Q: What surface of the target does the binder cover?

A: The target is EccA1, a protein of the mycobacterial ESX-1 secretion system. The site spans helices, loops and a short strand, mixing hydrophobic and charged side chains. All structures and outcomes here are model predictions, and experiments might show otherwise.

Q: The target sequence is: MIIAGYSSDIDRLLETNEGLRSRFATRIEFDTYSPEELLEIANVIAAADDSALTAEAAENFLQAAKQLEQRMLRGRRALDVAGNGRYARQLVEASEQCRDMRLAQVLDIDTLDEDRLREINGSDMAEAIAAVHAHLNMRE

The starting binder, an 82-residue miniprotein, is: SIVDEMESLAEEFYEYLASREVIEDNVTTLYYLGKDEDGDEVVISFRFIFDEDGDDVTKLTIRLQNLGEEDGPSSVTLVANN

The two are predicted to dock like this:
Amino acid sequence: MIIAGYSSDIDRLLETNEGLRSRFATRIEFDTYSPEELLEIANVIAAADDSALTAEAAENFLQAAKQLEQRMLRGRRALDVAGNGRYARQLVEASEQCRDMRLAQVLDIDTLDEDRLREINGSDMAEAIAAVHAHLNMRE
Amino acid sequence: SIVDEMESLAEEFYEYLASREVIEDNVTTLYYLGKDEDGDEVVISFRFIFDEDGDDVTKLTIRLQNLGEEDGPSSVTLVANN
Repeated sequence: MIIAGYSSDIDRLLETNEGLRSRFATRIEFDTYSPEELLEIANVIAAADDSALTAEAAENFLQAAKQLEQRMLRGRRALDVAGNGRYARQLVEASEQCRDMRLAQVLDIDTLDEDRLREINGSDMAEAIAAVHAHLNMRE
Repeated sequence: SIVDEMESLAEEFYEYLASREVIEDNVTTLYYLGKDEDGDEVVISFRFIFDEDGDDVTKLTIRLQNLGEEDGPSSVTLVANN
């Protein structure tokens, strides 16, 4: 399997940074993100969307990713079938939609501060996880 | 472009590697969200692993992934010379 798309970009980075190249021997590896790394990616994605995961949302995300890491689909880890970083993007996007729908039902929305308007809470993430995992199972 | 972003991040990492005062954990990972030439979202991560004393980086993993694609990240690991 060829490391597609970005291996030449990484080589270019090493060639332009002699401090890095002179101190290190290069080894190319096939790697995937851990559930913990995917959570950090989700946090970065959410921040770019002006959103923030609550602690409960982050824990729900982490547990969902760990379940997919341990599960197999068609001879591959379910986490790999879900697309690794793409999975994190999909969950953040879906949970933002759930948050927006939840906030649309708040009768006294003017009493919420901006932090509460940006938050993705545990129920938003749980609903997003259910939806994304339902689609993943149907792709079998 | 993703190349321009990687060059900027490399300069930051070079300064970070030169500073040994920061090390309190054996592992530190930095994540960046950028876009490639086609406008696709890309996550770039730099994972530093330090020696037992926390003085020197023994391993650096650089990973890039297009968030619109199913494939996992492209990865290069740099292992310290003795």

Each variant mutates the parent, meaning the best binder so far. What do L67W in a loop and T77E in strand 5 do?

A: The starting binder has no reliable placement, so its contacts are unknown. The pair is disfavored by the calculation. The variant also lacks a dependable pose, leaving the loss unexplained.

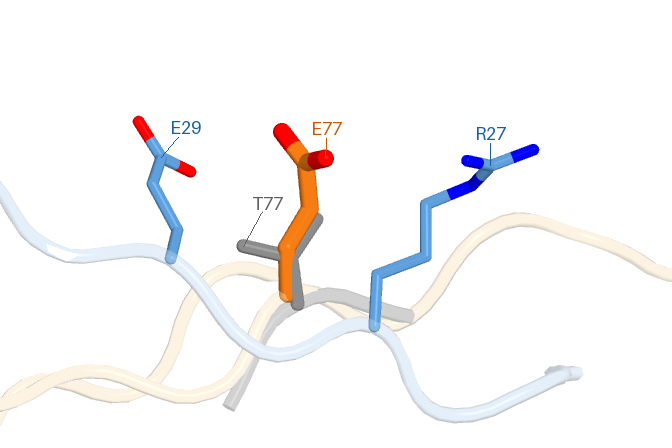
T77E near target Arg27 and Glu29, with the old side chain gray, the new one orange and target residues blue. These views use one predicted model apiece and draw its polar contacts as dashes; the description keeps to bonds found in a majority of the models.

Q: What about V43T, in strand 3?

A: Val43 has no trustworthy contacts to compare. The variant is inferior by the score, and its placement stays uncertain.

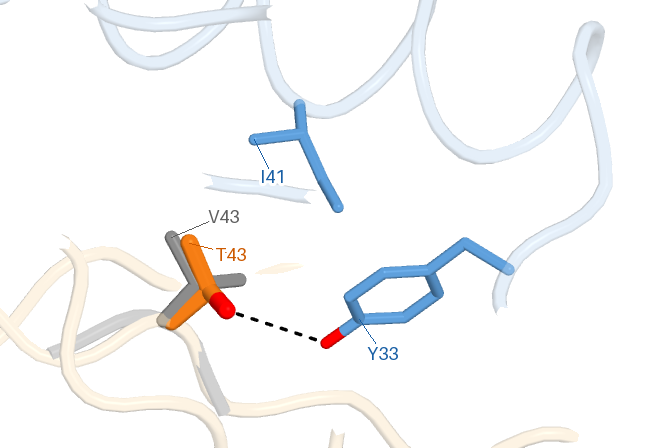
V43T near target Tyr33 and Ile41.

Q: And the loop mutations L67Q and E70S?

A: Neither original residue can be placed against the target. Together the mutations give a predicted loss, again without a pose to explain it.

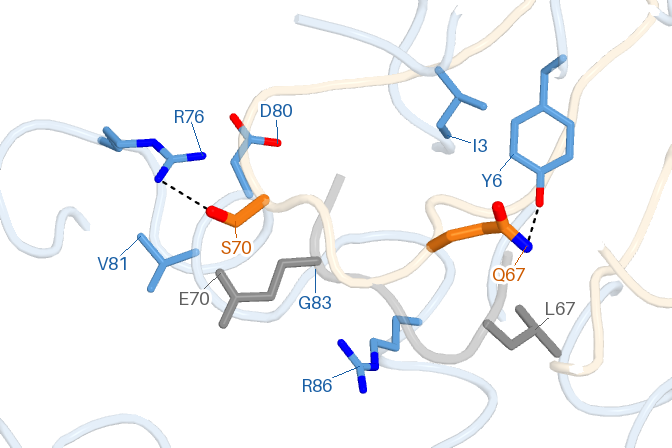
L67Q and E70S, with target residues including Tyr6, Gly83 and Arg86.

Q: What of F13G in helix 1 with G68A in a loop?

A: The partners of Phe13 and Gly68 are likewise unknown. The pair brings a large predicted gain and becomes the parent, now with a defined pose. Neither new residue steadily touches the target, so the effect may come through the binder's own shape. Neither mutation can be credited alone.

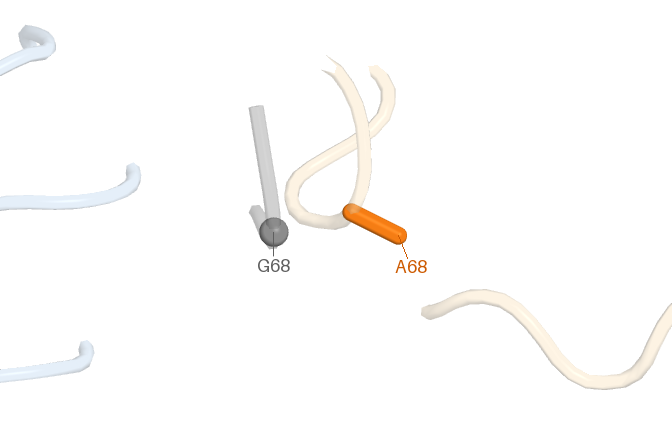
G68A, with no target residue near enough to draw.

Q: What does L67A do?

A: In this parent, Leu67 rests against target Gly85. The mutation is predicted to be very damaging. Ala67 only grazes target Arg86, and binder Glu69 ends up near target Asp9. Lost packing and repulsion between the acids may both contribute.

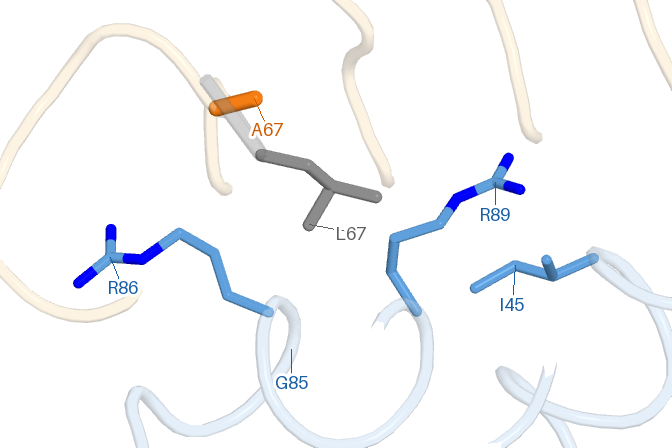
L67A near target Gly85 and Arg86.

Q: How does R63K, in strand 4, fare?

A: Arg63 lies against target Tyr33 and forms a salt bridge with Glu37. Lysine is predicted to be tolerated. It keeps both contacts and adds a bridge to target Asp31 and hydrogen bonds to the nearby backbone, yet brings no net benefit. The parent stays.

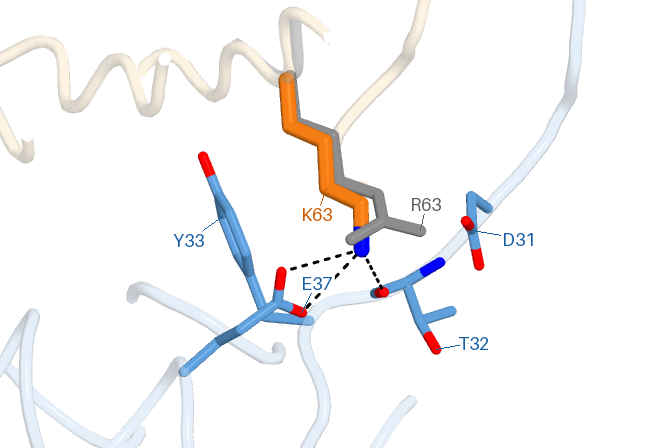
R63K beside target Asp31, Thr32, Tyr33 and Glu37.

Q: And E70D?

A: Glu70 hydrogen-bonds through its backbone to target Arg86. The calculation is indifferent, so glutamate stays. Asp70 makes a salt bridge with that arginine instead, apparently an even trade.

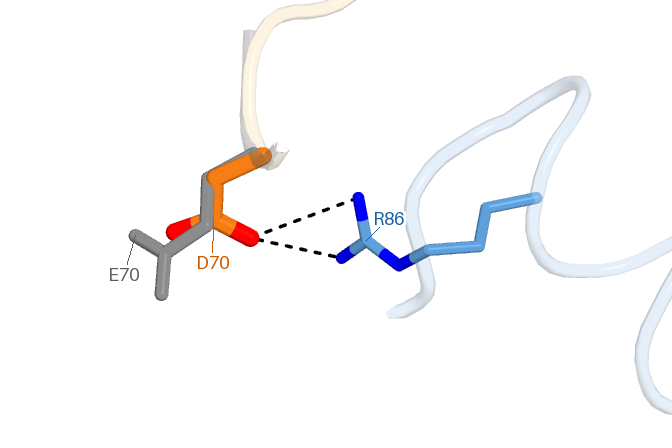
E70D beside target Arg86.

Q: What happens with P73L, in a loop?

A: Pro73 sits against target Thr32, Tyr33 and Asn84. Leucine is favored by the calculation and carried forward. It touches the same residues, while binder Arg47 gains a salt bridge to target Asp31 and binder Arg63 gains contacts with target Asp31 and Thr32. A larger side chain and freer backbone may help this region settle.

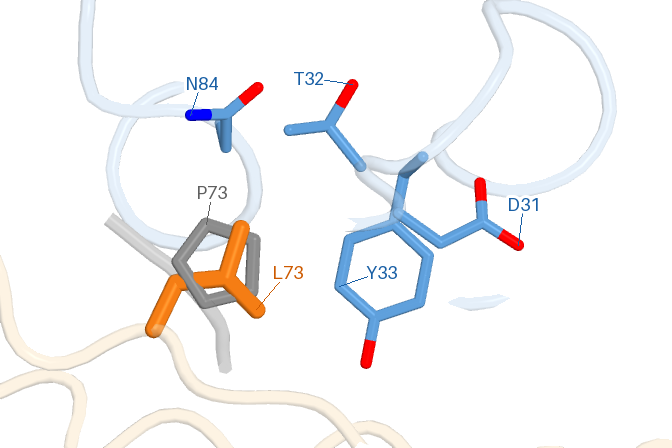
P73L near target Thr32, Tyr33 and Asn84.

Q: What about A18I, in strand 1?

A: Ala18 meets target Ala48. The variant is inferior by the score. Ile18 touches target Val44 and Ala47 instead, and despite some new contacts elsewhere, binder Phe46 loses target Leu13. The branched side chain may be too bulky for this close approach.

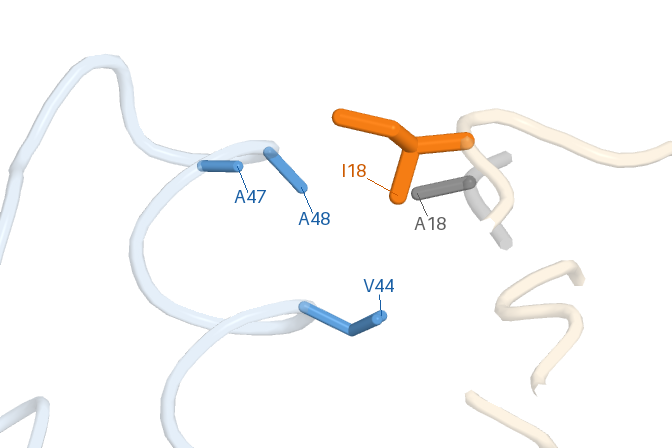
A18I facing target Val44, Ala47 and Ala48.

Q: And the loop mutation V57M?

A: Val57 contacts target Phe24. Methionine is predicted to be neutral and is not kept. It meets the same ring, suggesting that either hydrophobic side chain serves.

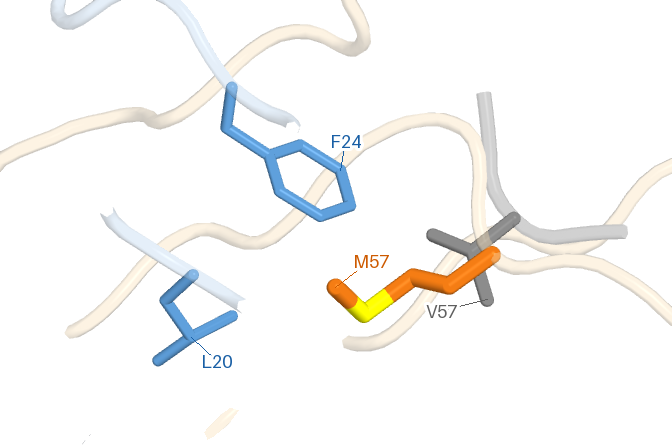
V57M near target Leu20 and Phe24.

Q: What does Y31G do in strand 2?

A: Tyr31 lies across target Glu37, Glu40 and Ile41, along a helix. The result is a predicted loss. Gly31 just brushes target Val44, and binder Arg47 loses its salt bridges. The ring probably both covers the helix and supports neighboring contacts.

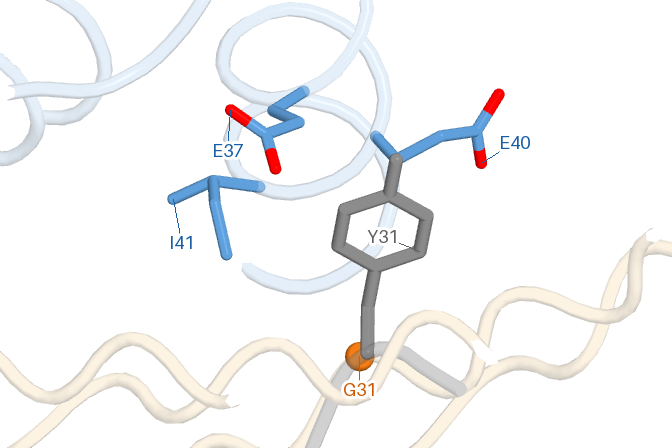
Y31G opposite target Glu37, Glu40 and Ile41.

Q: How about Y14N, in a loop?

A: Tyr14 makes only glancing contact with target Asp9. The mutation is predicted to be tolerated, without displacing the parent. Asn14 has no consistent target partner, so this position appears peripheral.

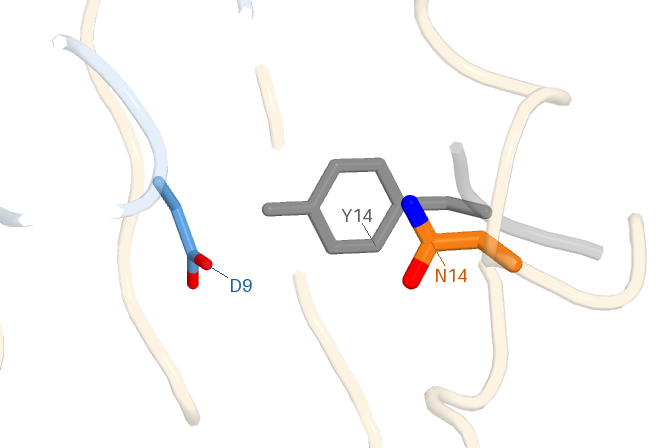
Y14N near target Asp9.

Q: What does R63L do?

A: Arg63 now touches target Asp31 and Tyr33, hydrogen-bonds to the Thr32 backbone and pairs with Glu37. Leucine is superior by the score and joins the parent. It gives up the polar bonds and nestles against target Asp31, Thr32 and Tyr33. Since lysine's extra bonds bring no benefit, hydrophobic fit may matter more here than charge, which is costly to strip of water.

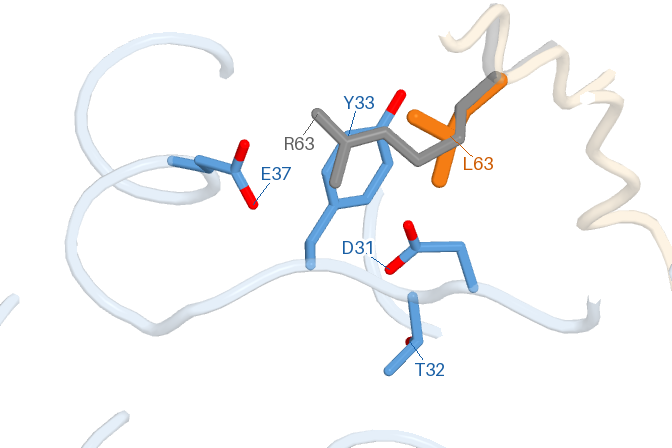
R63L beside target Asp31, Thr32, Tyr33 and Glu37.

Q: And R47T, in strand 3?

A: Arg47 forms salt bridges with target Asp31 and Glu37. Threonine is strongly disfavored by the calculation, and the binder can no longer be placed reliably. A short, neutral side chain cannot replace those bridges, which probably anchor the pose.

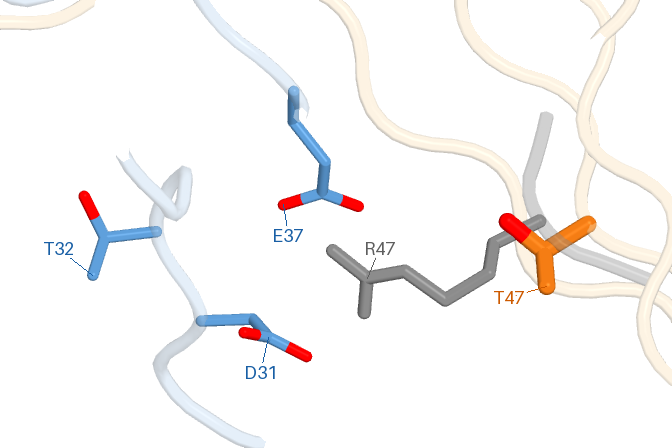
R47T laid onto the parent's pose, near target Asp31, Thr32 and Glu37.

Q: What about Y31F?

A: Tyr31 still covers target Glu37, Glu40 and Ile41. The calculation finds little difference, and tyrosine stays. Phe31 keeps those contacts. Given the loss with glycine, the ring seems to matter more than the hydroxyl.

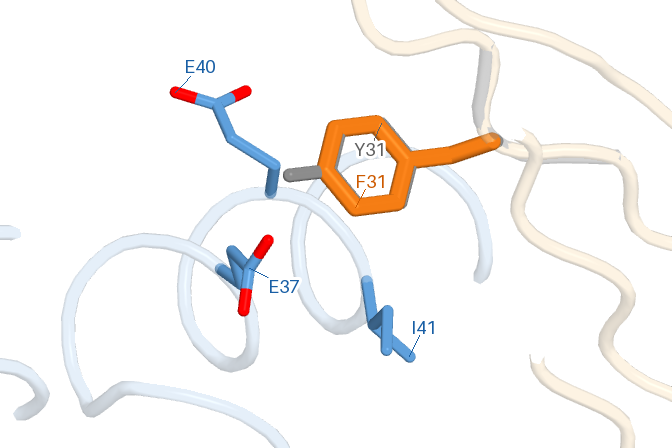
Y31F against target Glu37, Glu40 and Ile41.

Q: How does T61I, in strand 4, fare?

A: Thr61 rests on target Asp31. The mutation gives a large predicted loss. Ile61 has no steady target contact, the pose shifts, and binder helix 1 loses contacts with target Leu20, Arg23 and Phe24. A bulkier, nonpolar group may fit poorly beside the aspartate.

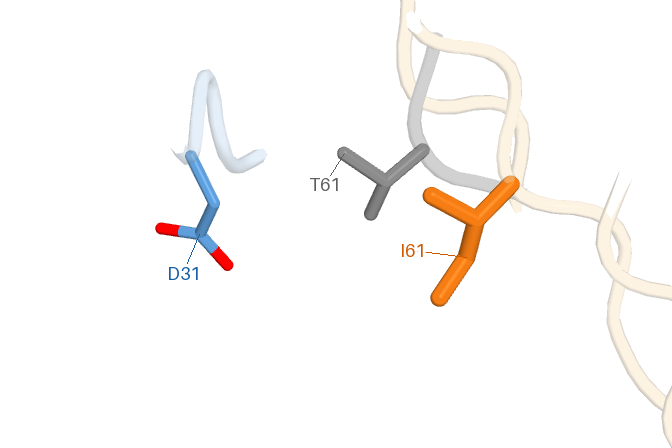
T61I near target Asp31.

Q: What of E41H in strand 3 with K59R in strand 4?

A: Glu41 pairs with target Arg89, though it also lies near the like-charged Asp49. Lys59 skims target Glu29. The pair is predicted to be very damaging, and no reliable pose remains. Losing the salt bridge is a plausible cause, but the two effects cannot be separated.

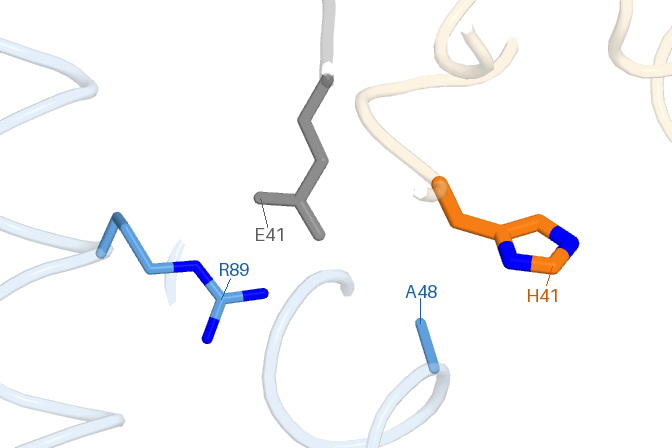
E41H laid onto the parent's pose, near target Ala48 and Arg89.

Q: And V43L with T77V?

A: Val43 touches target Ile41, and Thr77 makes a backbone hydrogen bond with target Arg27. The variant is far inferior by the score. Leu43 adds target Tyr33, and Val77 keeps the bond and adds target Glu29. However, binder helix 1 loses target Arg23 and Phe24, and binder Leu33 loses target Val44. The new packing may unsettle the wider fit, though neither mutation is isolated.

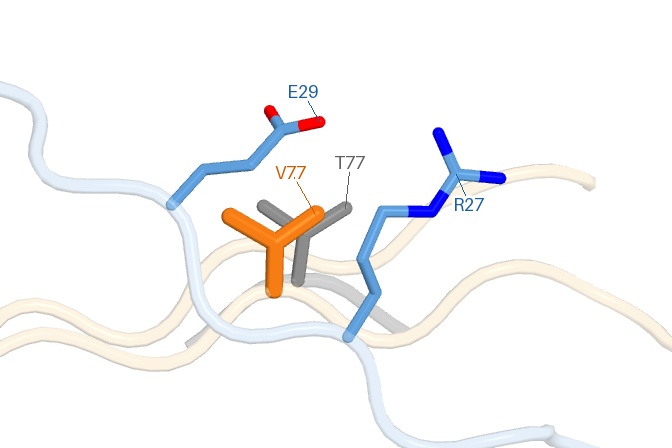
T77V beside target Arg27 and Glu29.

Q: Which design comes out best overall?

A: The one carrying F13G, R63L, G68A and P73L. It is strongly favored over the start by the calculation and has a confidently modelled interface.

Its sequence is: SIVDEMESLAEEGYEYLASREVIEDNVTTLYYLGKDEDGDEVVISFRFIFDEDGDDVTKLTILLQNLAEEDGLSSVTLVANN

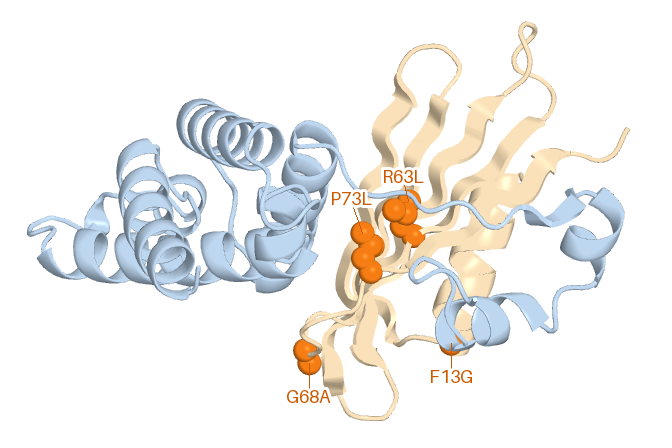
The final complex, with the target pale blue, the binder pale orange and the mutated side chains as orange spheres.

Q: What does this target want from a binder?

A: The predictions favor a strand that pairs with the target's own, as binder Thr77 and Val79 do through backbone bonds to target Arg27 and Ala25. Beside it, hydrophobic binder residues, including Ile2, Val57 and Leu78, cover target Phe24.

They also favor leucines at binder positions 63 and 73 against target Thr32 and Tyr33, Leu67 against target Gly85 and Arg86, and an aromatic ring at binder position 31 along the helix bearing target Ile41. Charge appears most useful at binder Arg47, facing target Asp31 and Glu37, and possibly at binder Glu41, facing target Arg89. Gly13 and Ala68 are best kept together, although their role seems indirect.

The predictions argue against trimming binder residues 31, 47 or 67, placing isoleucine at 18 or 61, or combining Leu43 with Val77. Extra local contacts are no guarantee of a predicted gain, especially when the rest of the interface slips.